A binder for this site on the GPI inositol-deacylase PGAP1-like alpha/beta domain-containing protein from Chloracidobacterium faced a mixed chemical problem. Aromatic and aliphatic side chains offered surface to bury, but they lay near charged groups, which are costly to take out of water.

Target sequence: MPSPIVIIAGHFLEWRAYAPLAQRLRAAPFRRRVWIAPIEPYHWWQSSGANFRPVIDVMAACIERVADETGETVTVIGHSAGGRLARKFLGEDDYCGRRYAGHRFVNTLACLGTPHHSWAAASSVSTRWANEHYPGAFFAPKIRYVSVTSRYIKGDRQGTLAERAAYAMYESLLAAPGDVWGDGIVPEPCMTLDGAEVIQLEGVYHLPVPLTTWYDAPQILPQWAANI

Starting nanobody (VHH) sequence: EVQLVESGGGLVKPGGSLRLSCAASGFTIRDSSSAWFRQAPGKEREFVSAIDSYGRTGYVDSVKGRFTISRDNAKNSLYLQMNSLRAEDTAVYYCAAVAFDERRLLLKFYWGQGTLVTVSS

In silico complex, binder last:
Amino acid sequence: MPSPIVIIAGHFLEWRAYAPLAQRLRAAPFRRRVWIAPIEPYHWWQSSGANFRPVIDVMAACIERVADETGETVTVIGHSAGGRLARKFLGEDDYCGRRYAGHRFVNTLACLGTPHHSWAAASSVSTRWANEHYPGAFFAPKIRYVSVTSRYIKGDRQGTLAERAAYAMYESLLAAPGDVWGDGIVPEPCMTLDGAEVIQLEGVYHLPVPLTTWYDAPQILPQWAANI
Amino acid sequence: EVQLVESGGGLVKPGGSLRLSCAASGFTIRDSSSAWFRQAPGKEREFVSAIDSYGRTGYVDSVKGRFTISRDNAKNSLYLQMNSLRAEDTAVYYCAAVAFDERRLLLKFYWGQGTLVTVSS
Repeated sequence: MPSPIVIIAGHFLEWRAYAPLAQRLRAAPFRRRVWIAPIEPYHWWQSSGANFRPVIDVMAACIERVADETGETVTVIGHSAGGRLARKFLGEDDYCGRRYAGHRFVNTLACLGTPHHSWAAASSVSTRWANEHYPGAFFAPKIRYVSVTSRYIKGDRQGTLAERAAYAMYESLLAAPGDVWGDGIVPEPCMTLDGAEVIQLEGVYHLPVPLTTWYDAPQILPQWAANI
Repeated sequence: EVQLVESGGGLVKPGGSLRLSCAASGFTIRDSSSAWFRQAPGKEREFVSAIDSYGRTGYVDSVKGRFTISRDNAKNSLYLQMNSLRAEDTAVYYCAAVAFDERRLLLKFYWGQGTLVTVSS
């Protein structure tokens, strides 16, 4: 039986938004045991660039409880910022007064559209801390790392409204010209993680919002979830 | 154009009450996660209370049982009822919200300009 899955929400996406993904993973053909860490918007409101313990403590409690109740190590699916925060959970260094050592409970970290890198000064504190303490696929091969990315839209400063908006978002994260491919929010270079397996999708938007294709779509889900 | 405008601050004696209001325009407060923060002189801004689109609330421990966050969807407004006020509640109070921008397909963060609450004998 495949390992249990714990889903970690992205920035200000509360856990109930992930119910459709969980339901599809539970159904045939995947038939997975799935939990969603119960991260609420106020955990994000209580967090700062230097201190995301209000969020990480919730994911830690969920992962540790699932591992204890099942007697198994867990597959973590981290969406967006949730994937980066999961990397902090895996390690043994003190983070804002707590040592998680989450690597003891996890066999796989699959990151969906996670910005593992950000060169923008305002957002880089959390990213820099994770990369300095746990560079790349730090616990490989014990923990399998998977980076699931998507080419949704290429930024173009002189393009359509959507292409200009993407350009601006990519530029802000890269601190460099945004005429690159990305998922509409995160440019492709920011989603790389050295030593991780890469699954590059087409046409998948960063956020699970109406009128877009997201990671839970029936034609998308088999492309990445069949191998985790 | 999105705006959050706080009002209702003022001078109040210890043990007194105030009700802060935050009028939202340019987005629907019902569909947002909204919060109150405060910043005392010489201190960092701190979280006070939040309410999400489902009506669930959260509070920092120091205000639990004394403060109540609420919203009125018909008036598109957020409120903070502050009871049993203490000198340490003196701060500029800020309204904040995060809401989905349907045209840009992303979450946007908004902050008000603040309203001063002074708790003093």

Residues are numbered sequentially along each chain, without an antibody numbering scheme. Every structure, gain and loss described here was a computational estimate, not a measurement.

In the starting model, binder Ser33, Ala35, Phe37, Phe47, Ala50, Ala96 and Val98 surrounded target Trp45. The binder's CDR2 loop faced target Pro41, Tyr42 and the charged Glu14, Arg16 and Glu40, while CDR3 covered a largely hydrophobic surface that included target Phe12.

In trial 1, the binder carrying Leu105Phe showed a large loss of predicted affinity compared with the starting design. Leu105, in CDR3, had rested against target Tyr205 and hydrogen-bonded to it through the backbone. The variant could not be placed reliably on the target, perhaps because a rigid ring did not fit where leucine had.

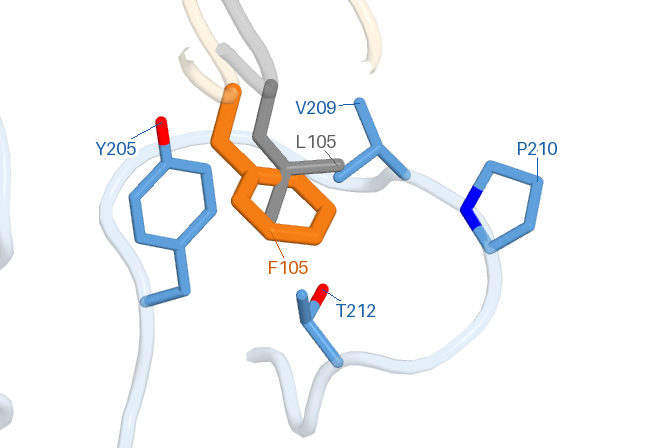
Leu105Phe beside target Tyr205 and Val209, with the old side chain gray, the new one orange and target residues blue. Here and below, any dashes link polar atoms that lie close in one sampled model; the text follows the consensus of the predictions, so the two can differ.

In trial 2, the Leu107Ile variant's predicted engagement with the target faded sharply. This CDR3 side chain left target Phe12 and met target Leu207 instead. Leucine and isoleucine are isomers, so the loss suggested that shape mattered here beyond hydrophobicity.

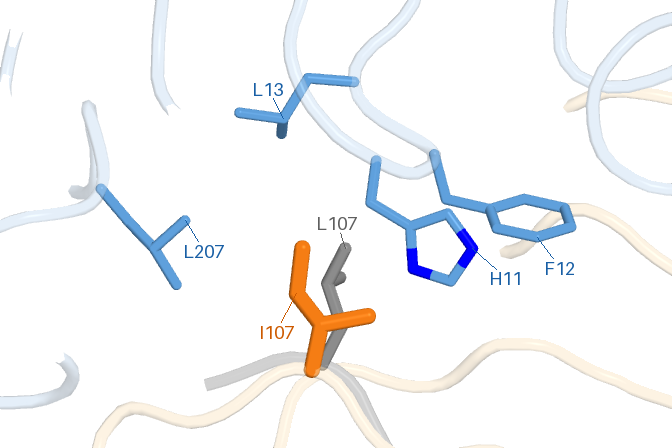
Leu107Ile with target Phe12 and Leu207.

After Arg56Thr, Ala99Pro and Arg103Glu in trial 3, the binder was predicted to bind tighter. In CDR2, Arg56 had formed salt bridges with target Glu14 and Glu40 but also pressed against the like-charged target Arg16. Thr56 lay against target Glu40 and Tyr42, plausibly relieving that repulsion. CDR3 positions 99 and 103 had no lasting target contact before or after. The trial could not apportion credit, and all three mutations were carried forward.

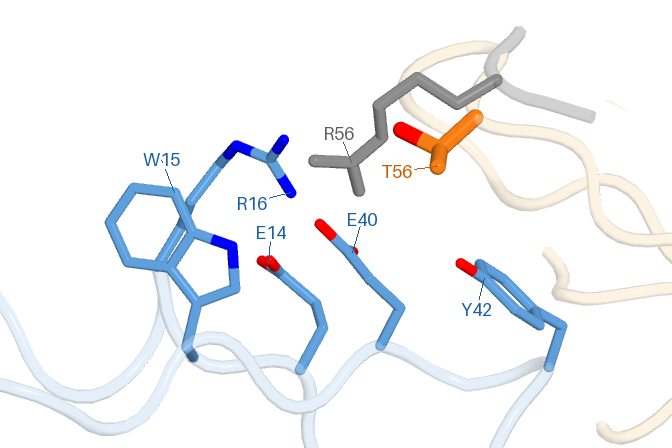
Arg56Thr among target Glu14, Arg16, Glu40 and Tyr42.

Trial 4, Gly58Met, brought a steep decline in computed affinity from the best design so far. Gly58, in CDR2, had only grazed target Tyr42, and the variant had no dependable binding pose. There may have been too little room for a long side chain.

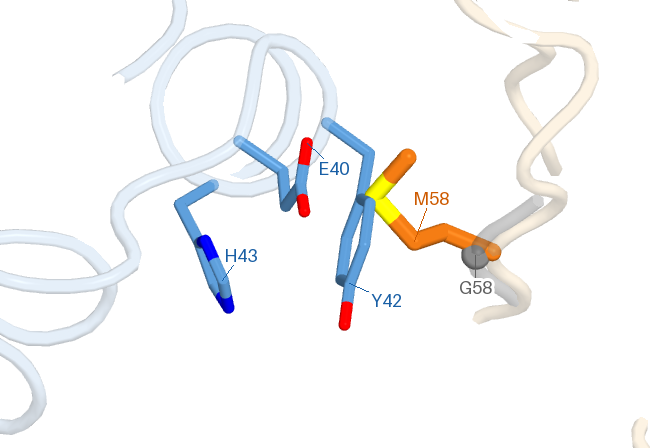
Gly58Met laid onto the earlier design's pose, near target Glu40, Tyr42 and His43.

Introduced in trial 5, Lys108Ala improved the predicted affinity and was kept. Neither residue at this CDR3 position held a steady contact with the target. Elsewhere, however, binder Asp52 gained packing against target Tyr42 and a hydrogen bond to its backbone. The benefit may therefore have been indirect, although the contacts did not reveal how it was transmitted.

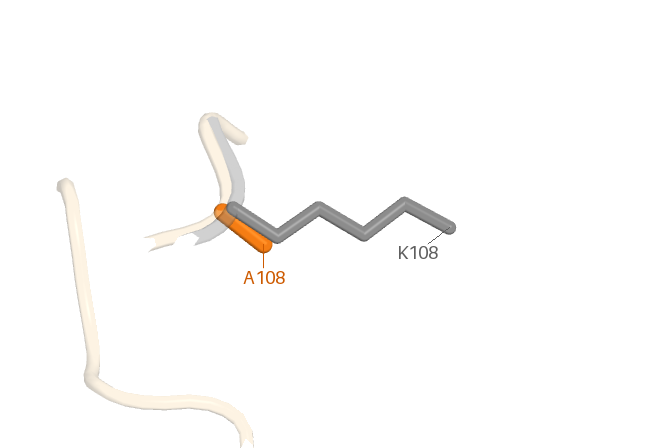
Lys108Ala, with no target residue close enough to be drawn.

Compared with the best design so far, the binder carrying Thr56Lys in trial 6 lost predicted affinity. Thr56 by then contacted only target Tyr42. Lysine kept that contact and added packing and a salt bridge with target Glu40. An ion pair need not repay the cost of desolvating its charges and restraining a flexible chain, and this one apparently did not.

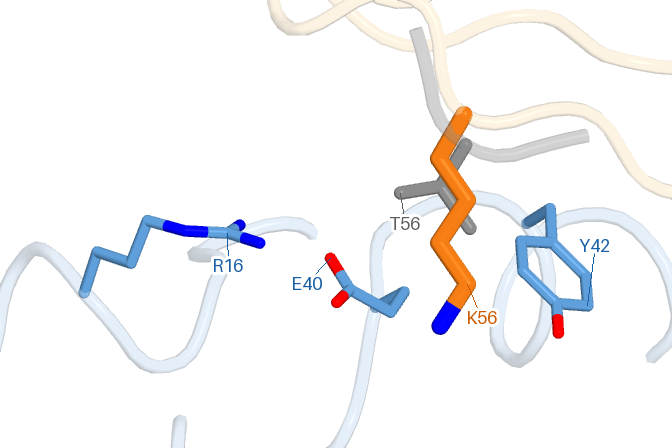
Thr56Lys with target Arg16, Glu40 and Tyr42.

In trial 7, the Asp52Lys variant's modelled engagement weakened greatly. Binder Asp52 sat near target Glu40, so reversing its charge might have looked attractive. Yet it also fitted against target Pro41 and Tyr42 and hydrogen-bonded to the latter's backbone. Lysine, which is longer and cannot accept a hydrogen bond with its side chain, gave no reliable pose. Local fit probably outweighed the nearby like charge.

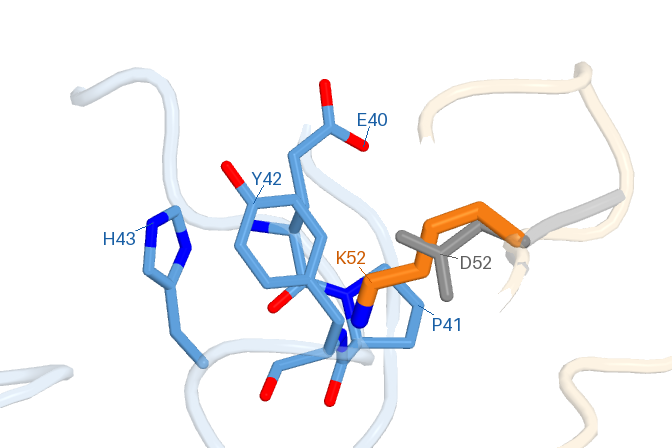
Asp52Lys laid onto the earlier design's pose, beside target Glu40, Pro41 and Tyr42.

After Ser33Thr, Asp52Asn and Ala97Pro in trial 8, the binder was expected to bind far more loosely. Ser33, in CDR1, had touched target Pro41 and hydrogen-bonded to target Trp45. Binder Asp52 had engaged target Pro41 and Tyr42, and Ala97, in CDR3, had brushed the tryptophan. No convincing complex emerged, and the effects of an added methyl, a lost charge and a constrained backbone could not be separated.

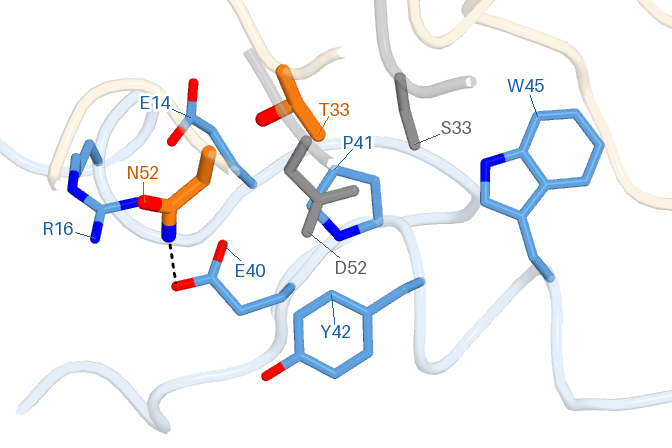
Asp52Asn and Ser33Thr near target Pro41, Tyr42 and Trp45.

Trial 9, Thr56Arg, produced a large drop in predicted affinity from the best design so far. The restored arginine exchanged packing on target Tyr42 for a salt bridge with target Glu14, again approaching target Arg16. Binder Phe47 gained contact with target Tyr42, but binder Asp52 lost its hold on target Pro41 and Tyr42. Together with the lysine result, this suggested that long, positive side chains suited position 56 poorly.

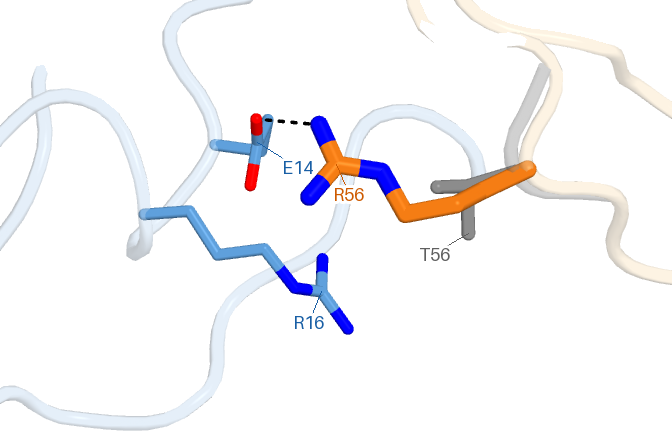
Thr56Arg near target Glu14 and Arg16, with the old binder laid onto the new pose.

Introduced in trial 10, Val98Trp severely compromised the computed affinity. Val98, in CDR3, had nestled against both target Phe12 and Trp45, whereas the variant's placement was uncertain. An indole was probably too large for a space already bordered by aromatic rings.

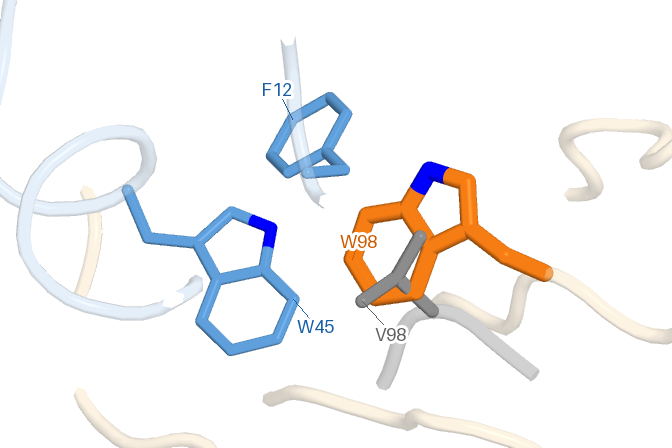
Val98Trp with target Phe12 and Trp45.

In trial 11, the binder carrying Phe109Tyr showed much lower predicted affinity than the best design so far. Phe109, in CDR3, had contacted target His11, Phe12 and Trp45. Tyrosine kept the first two and hydrogen-bonded to the histidine, but lost the tryptophan, while binder Asp52 lost its packing and hydrogen bond with target Tyr42. Accommodating the hydroxyl seemed to cost more than its new bond returned.

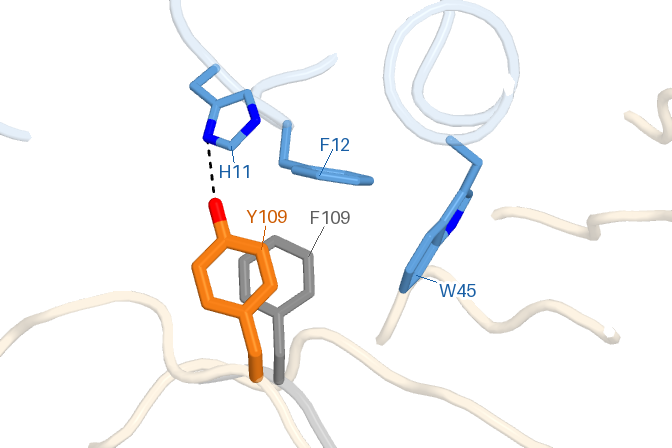
Phe109Tyr with target His11, Phe12 and Trp45.

In trial 12, the variant combining Tyr54Gln, Thr56Ile and Leu107Tyr was predicted to engage the target less strongly. In CDR2, Tyr54 had lain against target Glu14 and Arg16, whereas glutamine scarcely reached the arginine. Binder Ile56 kept contact with target Tyr42 and added target Glu40, and binder Tyr107 traded target Phe12 for Leu13 and Leu207. Binder Asp52 again parted from target Tyr42. Lost packing offered a plausible explanation, but no single mutation could be blamed.

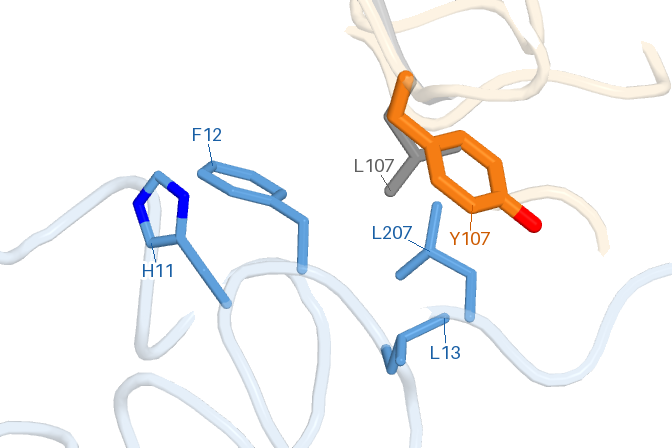
Leu107Tyr among target Phe12, Leu13 and Leu207.

After Phe109Glu in trial 13, modelled binding was much looser. Glutamate gave up the ring's contacts with target His11 and Phe12 and only skimmed target Trp45, and the link between binder Asp52 and target Tyr42 disappeared too. As with tyrosine, the result pointed to a preference for a nonpolar ring here.

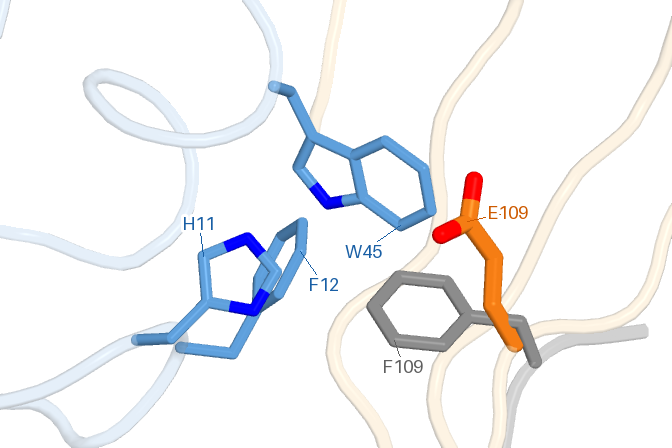
Phe109Glu with target His11, Phe12 and Trp45.

Trial 14, Gly58Ile, gave a pronounced decline in expected affinity from the best design so far. Where glycine had lightly touched target Tyr42, isoleucine left the binder without a well-defined pose. A branched side chain thus fared like the flexible methionine, strengthening the inference that space was tight.

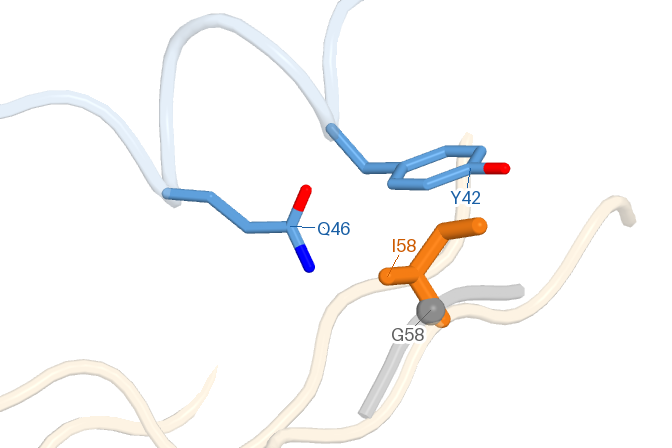
Gly58Ile laid onto the earlier design's pose, near target Tyr42 and Gln46.

Introduced in trial 15, Thr56Ser raised the predicted affinity and was retained. Serine preserved the contact with target Tyr42 and also settled against target Glu40. Removing a methyl while keeping the hydroxyl may have allowed a closer fit at this polar edge, consistent with the poorer showing of lysine and arginine.

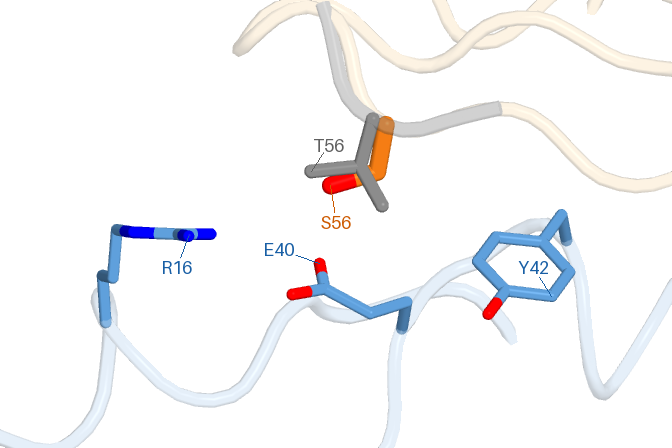
Thr56Ser with target Arg16, Glu40 and Tyr42.

In trial 16, the Ser33Lys variant's computed engagement fell steeply. Binder Ser33 had tucked against target Pro41 while hydrogen-bonding to target Trp45, and no trustworthy pose was found with lysine. A long, charged chain probably could neither fit that space nor reproduce the bond's geometry.

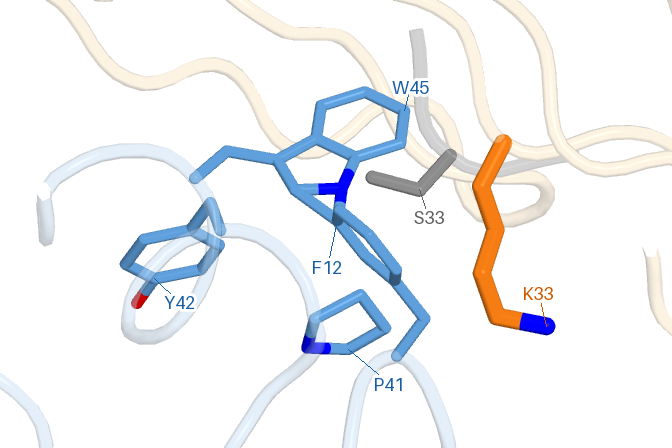
Ser33Lys near target Pro41 and Trp45.

The best design overall came from trial 15 and ranked far above the start in predicted binding. Relative to the start, it carried Arg56Ser, Ala99Pro, Arg103Glu and Lys108Ala, and its interface was modelled with confidence.

Final sequence: EVQLVESGGGLVKPGGSLRLSCAASGFTIRDSSSAWFRQAPGKEREFVSAIDSYGSTGYVDSVKGRFTISRDNAKNSLYLQMNSLRAEDTAVYYCAAVPFDEERLLLAFYWGQGTLVTVSS

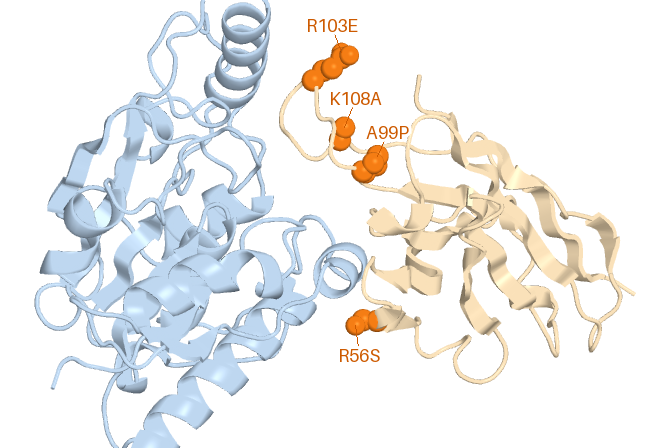
The whole final complex, with the target pale blue, the binder pale orange and the side chains that differ from the start shown as orange spheres.

The predictions favored a binder that enclosed target Trp45 and covered target Phe12 with closely fitted side chains. On the binder, that meant a small hydrogen-bonding serine at 33, a compact valine at 98, leucine at 107 and a nonpolar phenylalanine ring at 109, with leucine at 105 against target Tyr205. Binder Ala35, Phe37, Phe47, Ala50 and Ala96 completed the enclosure, and Phe100 and Leu106 extended the hydrophobic contact, although none of these was varied.

Around target Tyr42, the predictions favored short binder residues: aspartate at 52 for the backbone hydrogen bond, a small neutral serine at 56 and glycine at 58. Away from direct contact, alanine was preferred to lysine at 108. The changes to avoid were added bulk at 58, 98 or 105, altered branching at 107, polar groups at 109, and long positive side chains at 33, 52 or 56. Wherever a mutated side chain gained a salt bridge or hydrogen bond, predicted binding still fell, suggesting that this site rewarded fit more than added polar contacts.